The target is a RelE family toxin from a type II toxin-antitoxin system of Roseobacteraceae, or possibly one domain of it: MKFEILFRSAAMKQFQALSKTDQRLVAAKIDKLGEDASPAGSKKLKGHDSLWRIRSGSLRVVYLQPDSEGRIFILKIGNRGRIYRNL

Our starting binder is a nanobody: QVQLVESGGGLVQAGGSLRLSCAASGYTDNILAAGWFRQAPGKEREGVAAMNFLSDKTLYADSVKGRFTISRDKGKNTVYLQMDSLKPEDTATYYCAASNSLGRSGRFDHWGQGTQVTVSS

Structure prediction before any mutation:
């Protein structure tokens, strides 16, 4: 893998609250970030220097582009309508 | 801080089975991977099995495939290594390890003290 994946505490709680099916699908998307930090369908969030998101069905995963040490931090996981609050 | 404690090691005859346990305590919420390593006297430490905690995908060394199974109990913060069809070559100190990341190098941040497994012929 090209990058290390880490979770902030909030994202871990949000992941654990998902159904098993959603956990499996979201985990597959997050694992792919380890090879490509800007995969097809990813989007930079306006007004934030390094914040991006990927989709898994109705769910979004908000993350930072890799830092100088090659680490990608997963910040939030949730439904589109709520995930962008308090960024 | 994360502390890992292995248990379940011992002396067993070739062909027998053992189940190792690795209990995690402390700040465990952000552990994303765990693995088992072993080291025989005079040899380098080697990876045996690992598990990705997001996907539950597992990896095994070729020498143990089909004989060893890594598993976990989320509720107990415990990782297991089921070892079947044991061979004298499996004799080693077995270490549990855990990581706060899913990384390109399989890096492990936390290590247990080890438990001895001895397989007699």

The site combines a target strand, E4 to F7, its flanking loop residues F3 and R8, and helical surface from S9, M12, F15, Q16, A27, A28, I30 and D31. At the outset, the binder's CDR1 lies against target L6, F7 and M12, CDR2 reaches the helices, and CDR3 runs beside the strand.

Every structure and effect here comes from comparing predicted interfaces, and nothing is measured. Each step mutates the binder, numbered sequentially along its chain, and is judged against the incumbent, the best design so far.

We begin with N30L in CDR1, where the asparagine only grazes target F7, S9 and M12. With N30L, the binder is predicted to hold the target far more firmly. Leucine settles against F7 and M12, and this greasy patch probably prefers a hydrocarbon to a polar amide. We carry it forward.

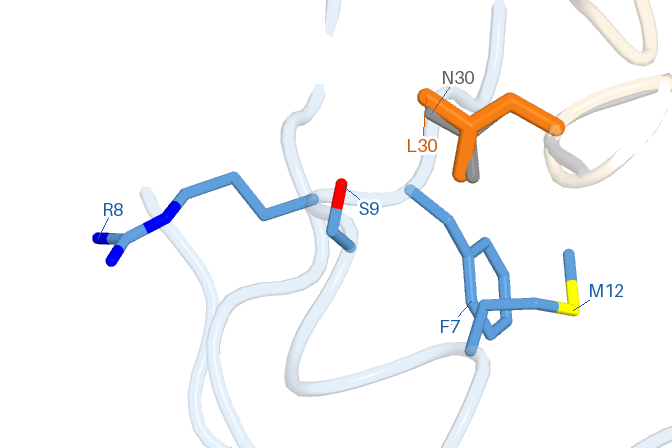
N30L beside target F7, S9 and M12, with the old side chain gray, the new one orange and the target's residues blue. The close-ups each come from a single predicted structure, whose polar contacts are dashed; the description keeps to bonds found in a majority of the models.

In CDR3, R107 forms a salt bridge with target E4. Consider R107G, which tends to leave predicted binding alone. Glycine makes no lasting contact, so the bridge apparently adds little, as is common where water competes for the charges. The incumbent stays.

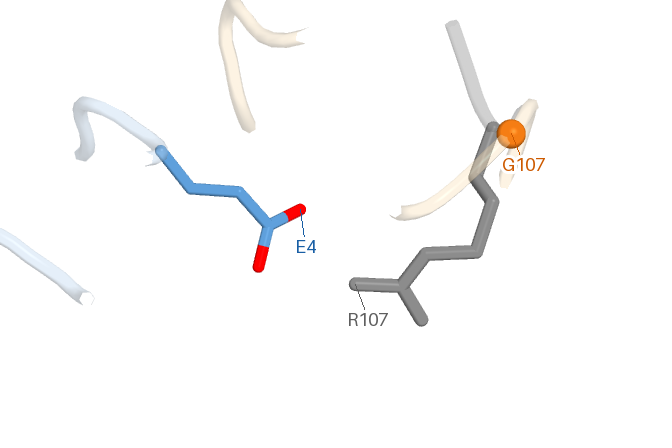
R107G beside target E4.

Next comes L32S/L102V. In CDR1, L32 rests on target L6, F7 and M12, while in CDR3, L102 makes a backbone-to-backbone hydrogen bond with target I5. The pair renders the binder far less potent in the prediction, and no reliable pose emerges. Serine gives up hydrophobic surface and valine branches next to the bonded backbone, so either could be responsible.

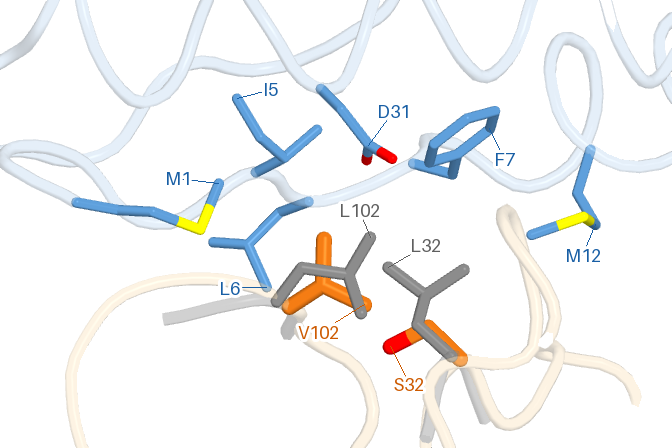
L32S/L102V with target I5, L6, F7 and M12.

L30W enlarges the leucine lying on target F7 and M12. Versus the incumbent, it is predicted to bind far worse. The binder has no dependable placement, perhaps because the patch cannot accommodate tryptophan's double ring.

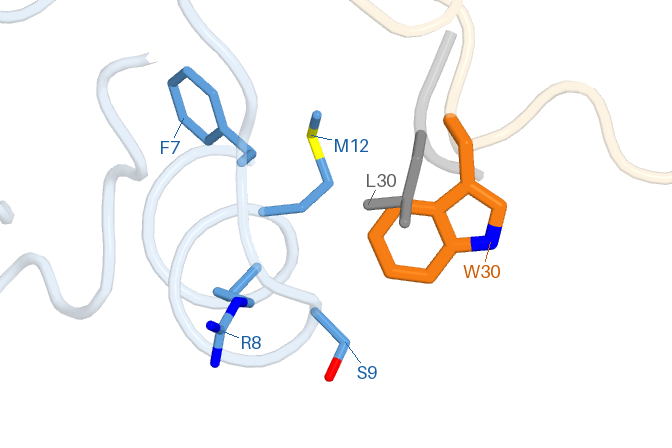
L30W beside target F7, S9 and M12.

Over in CDR2, S55V replaces a serine that just brushes target A27 and D31. With S55V, the modelled binder holds the target more firmly. Valine packs against both, and the neighbouring binder residue L54 gains contact with target A27, I30 and D31, although binder L32 lets go of target L6 and M12. The added hydrocarbon seems to seat CDR2 more snugly on the helix. This is our new incumbent.

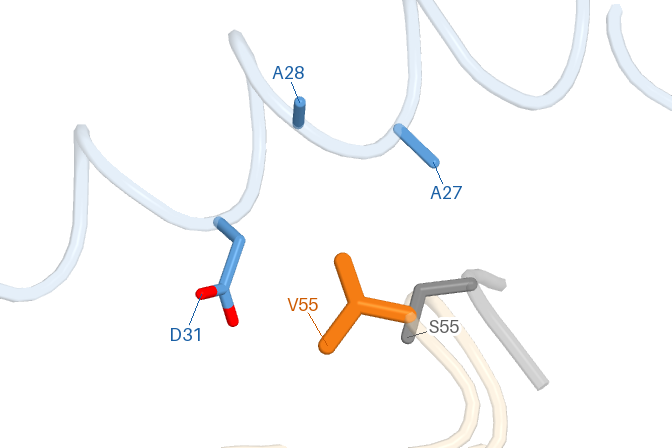
S55V beside target A27, A28 and D31.

L32 now leans on target F7, and N100 in CDR3 skims target I5 and L6. Consider L32F/N100G, which tends to worsen predicted binding greatly. The pose becomes uncertain. The ring might crowd F7, or glycine might loosen the loop, and we cannot separate the two.

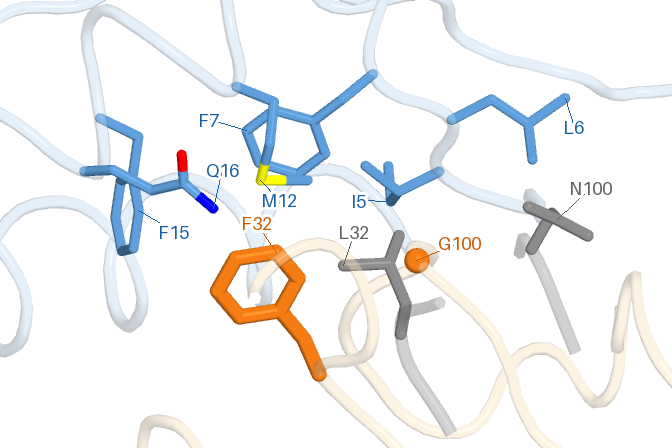
L32F/N100G with target I5, L6, F7 and M12.

S101D/L102F changes the stretch along the strand. S101 hydrogen-bonds to target E4 and packs against E4 and L6, and L102 has its backbone bond to target I5. The pair renders the binder far less potent in the model, leaving no trustworthy pose. Aspartate could be repelled by E4, though phenylalanine's bulk is also a suspect.

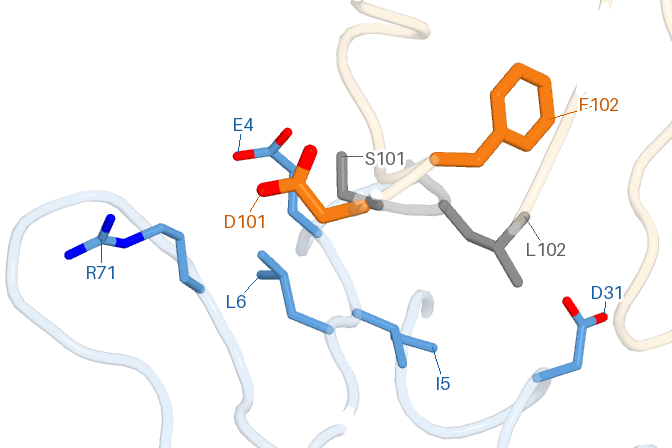
S101D/L102F laid onto the earlier design's pose, with target E4, I5 and L6.

F108Y adds a hydroxyl to a CDR3 residue with no persistent target contact. Versus the incumbent, it is predicted to bind about equally well. Tyrosine also stays clear of the target, which probably explains the indifference, and we keep the incumbent.

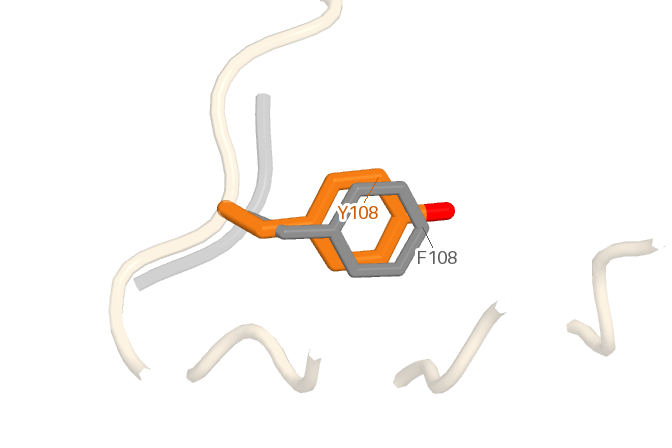
F108Y, with no target residue close enough to draw.

S105G strips the side chain from another CDR3 residue that lacks a steady partner. With S105G, the binder is expected to hold the target about as firmly. Glycine finds no partner either, so the serine seems dispensable, but the mutation is not adopted at this step.

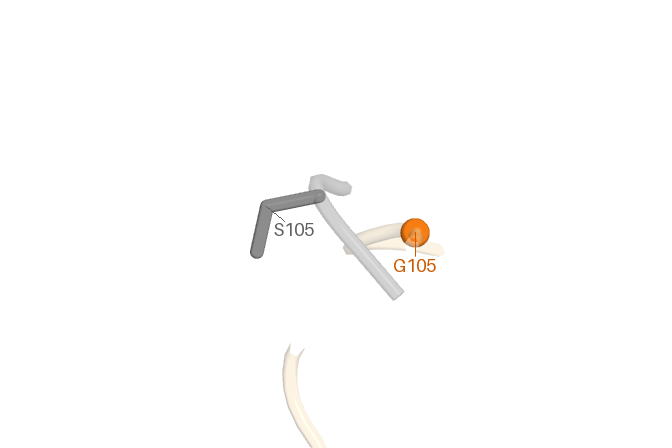
S105G, with no target residue close enough to draw.

Back in CDR1, we have L32 against target F7. Consider L32P, which tends to worsen computed binding sharply. No convincing pose remains. Proline shortens the side chain's reach and constrains the backbone, and either could disturb the loop. Every variant so far that replaces this leucine has lost the pose, but only this one isolates the position.

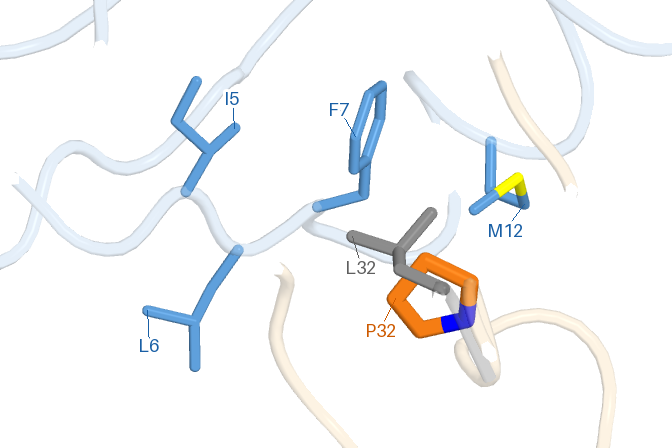
L32P beside target L6, F7 and M12.

Now take G103Y/F108Y. G103 makes only glancing contact with target M1, F3 and E4, and F108 has nothing steady. The pair renders the binder more potent in the prediction. Y103 packs against target M1, I5 and D31 and hydrogen-bonds to D31, while binder R104 shifts from target M1 to E4.

Y108 still has no stable contact and was neutral alone, so G103Y is the likely cause. Tyrosine appears to fill the space between strand and helix, with a ring for packing and a hydroxyl suited to the aspartate. Both mutations join the incumbent.

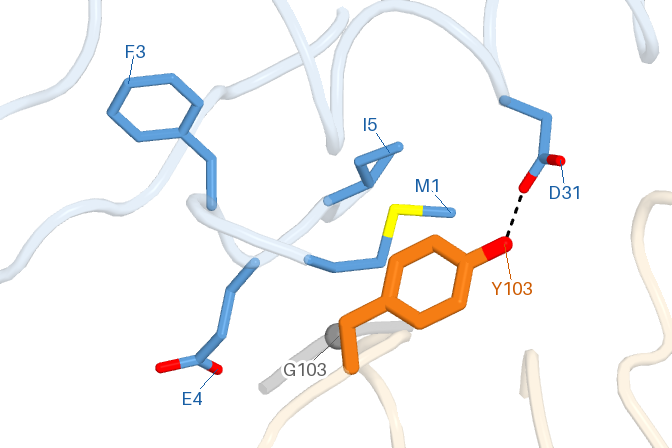
G103Y with target M1, I5 and D31.

L30A trims the leucine on target F7 and M12. Versus the incumbent, it is predicted to bind worse. Alanine scarcely reaches M12 and loses F7. Taken with asparagine and tryptophan, this suggests that the position needs both hydrophobicity and the appropriate size.

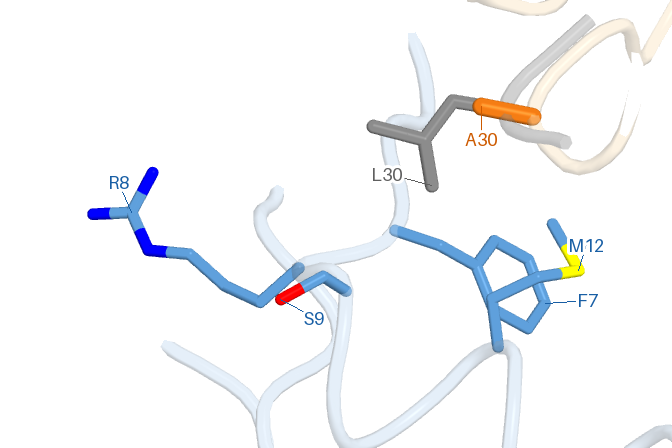
L30A beside target F7 and M12.

R104D reverses the charge of the CDR3 residue lying against target E4. With R104D, the binder is predicted to hold the target far less firmly. Aspartate still touches E4, putting two negative charges together, and binder Y103 loses its packing against target D31. Repulsion is the likely explanation.

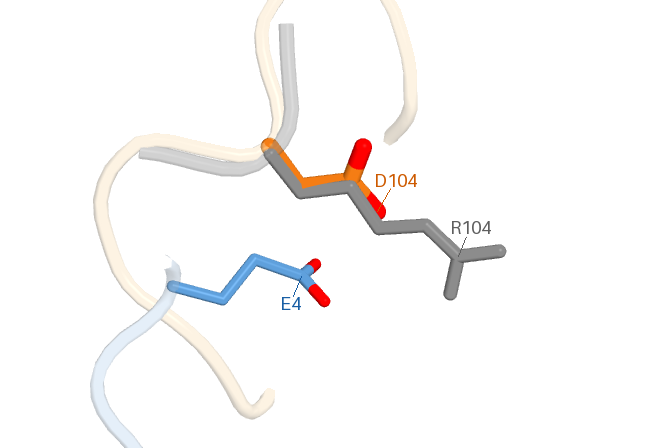
R104D beside target E4.

D29 in CDR1 lightly touches target M12 and Q16, and R104 remains against target E4. Consider D29G/R104F, which tends to worsen predicted binding severely. The model cannot place the binder with confidence. Losing the positive charge near E4 may matter, but so may a more flexible CDR1.

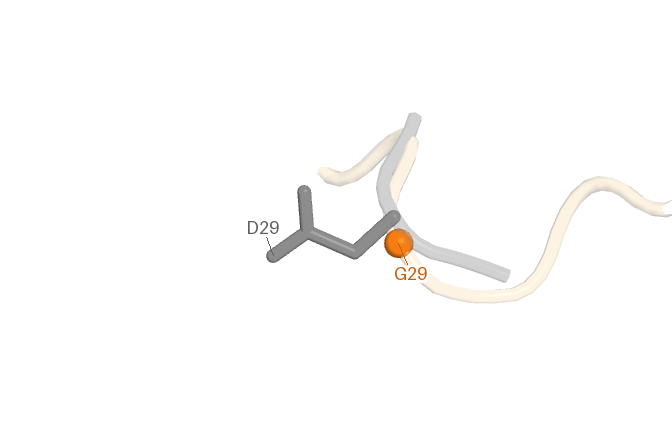
D29G, with no target residue close enough to draw.

L54Y alters the CDR2 leucine nestled among target F7, F15, A27, I30 and D31. It renders the binder far less potent in the model, and the pose is no longer reliable. This mostly hydrophobic hollow probably fits leucine closely and has little room for a long, polar-tipped ring.

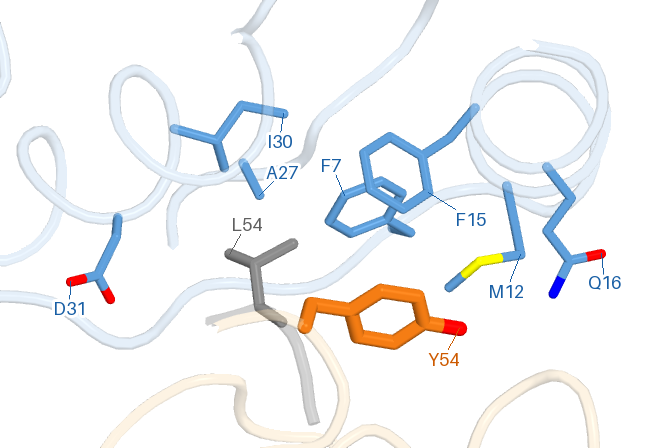
L54Y laid onto the earlier design's pose, with target F7, F15, A27, I30 and D31.

R104K/S105G changes the arginine against target E4 and the noncontacting serine beside it. Versus the incumbent, the pair is predicted to bind better. Lysine keeps the positive charge and still packs against E4, while glycine has no regular partner, so the contacts do not explain the gain. S105G was neutral in an earlier background, which points tentatively to lysine, though the two may cooperate. We carry both forward.

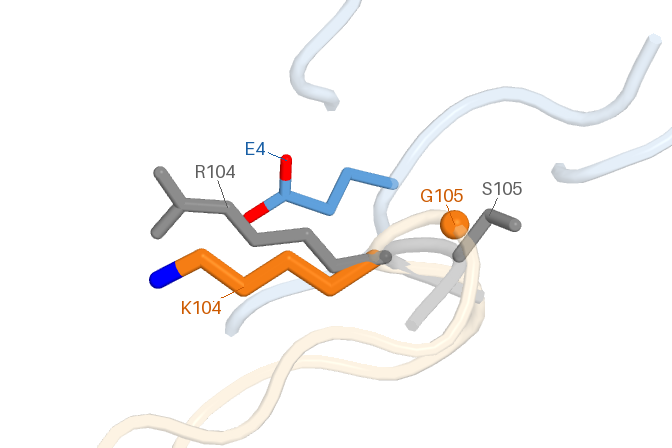
R104K/S105G beside target E4.

In L54I/R107E, the leucine comes from the hollow around target F7, F15, A27, I30 and D31, and the arginine by now has no steady contact. With this pair, the modelled binder holds the target far less firmly. Isoleucine retains only F7 and A27, and binder N52 loses its hydrogen bond to target D31. The different branching may fit the hollow poorly. E107 makes no lasting contact, but its reversed charge could contribute too.

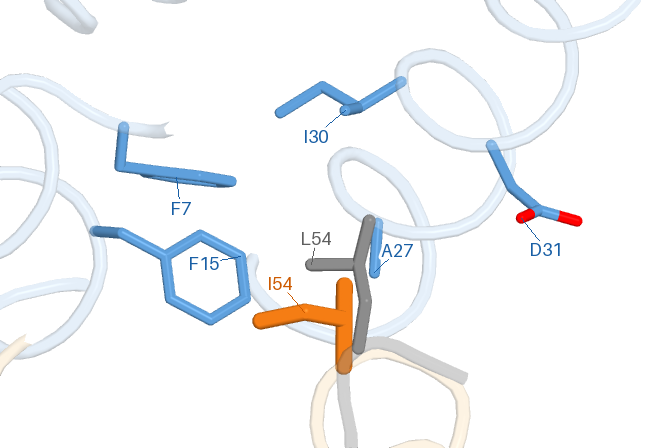
L54I with target F7, F15, A27, I30 and D31.

L30 sits on target F7 and M12, and L102 both packs against target I5 and bonds to its backbone. Consider L30F/L102M, which tends to worsen predicted binding considerably. Methionine preserves both interactions with I5, but phenylalanine abandons F7 and M12 for target S9. At target D31, binder K57 gains a salt bridge, while binder N52 and L54 lose their contacts. A misfitting ring would echo L30W, although the methionine is not tested alone.

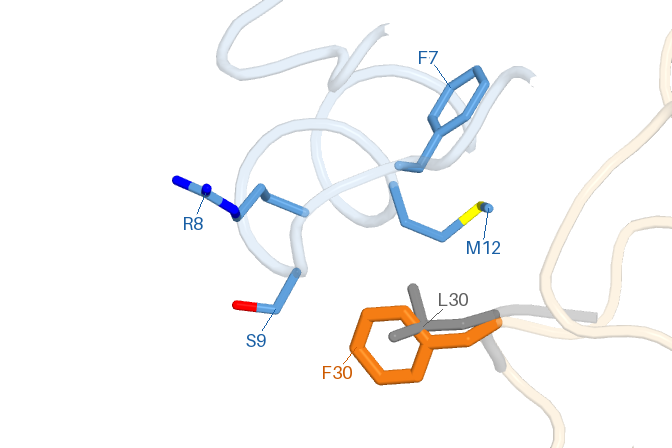
L30F beside target F7, S9 and M12.

N52R/N100V replaces the CDR2 asparagine that hydrogen-bonds to target D31 and the CDR3 asparagine that skims target I5 and L6. The pair renders the binder far less potent in the prediction, with no credible pose. Arginine complements D31 in charge but may be too long for the space, or valine may disturb CDR3.

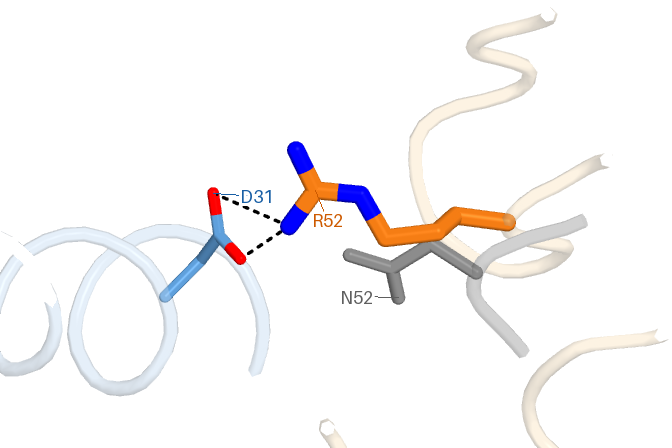
N52R beside target D31.

The best design overall therefore carries N30L/S55V/G103Y/R104K/S105G/F108Y. It has a confidently modelled interface and is predicted to bind far better than the start: QVQLVESGGGLVQAGGSLRLSCAASGYTDLILAAGWFRQAPGKEREGVAAMNFLVDKTLYADSVKGRFTISRDKGKNTVYLQMDSLKPEDTATYYCAASNSLYKGGRYDHWGQGTQVTVSS

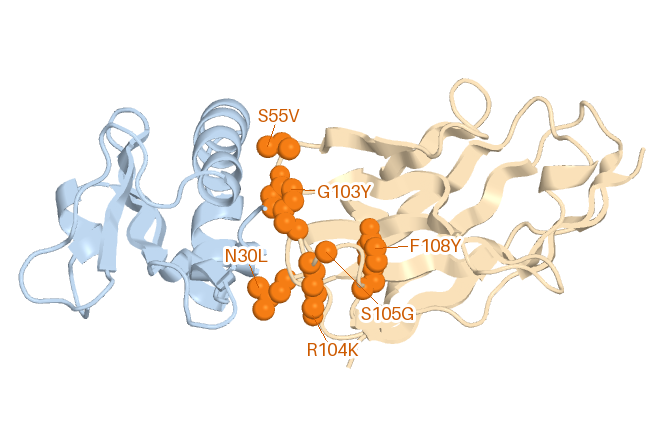
The final complex, with the target pale blue, the binder pale orange and the side chains that differ from the start as orange spheres.

So what does this target want? The predictions favor medium-sized aliphatic side chains on its hydrophobic face: binder L30 on target F7 and M12, L32 on F7, L54 in the hollow by F15, A27 and I30, and V55 against A27 and D31. Along the strand, the favored design keeps binder S101 bonded to target E4, the L102 backbone bonded to I5, and a positive residue at 104, probably best as lysine. Target D31 takes hydrogen bonds from binder N52 and Y103, whose ring also covers target I5. Binder positions 105, 107 and 108 appear to contribute little directly.

The predictions argue against large rings at binder positions 30 and 54, shrinking 30, proline at 32, and a negative charge facing target E4. Above all, they favor filling loosely touching positions with side chains that fit, while preserving the leucines already well seated.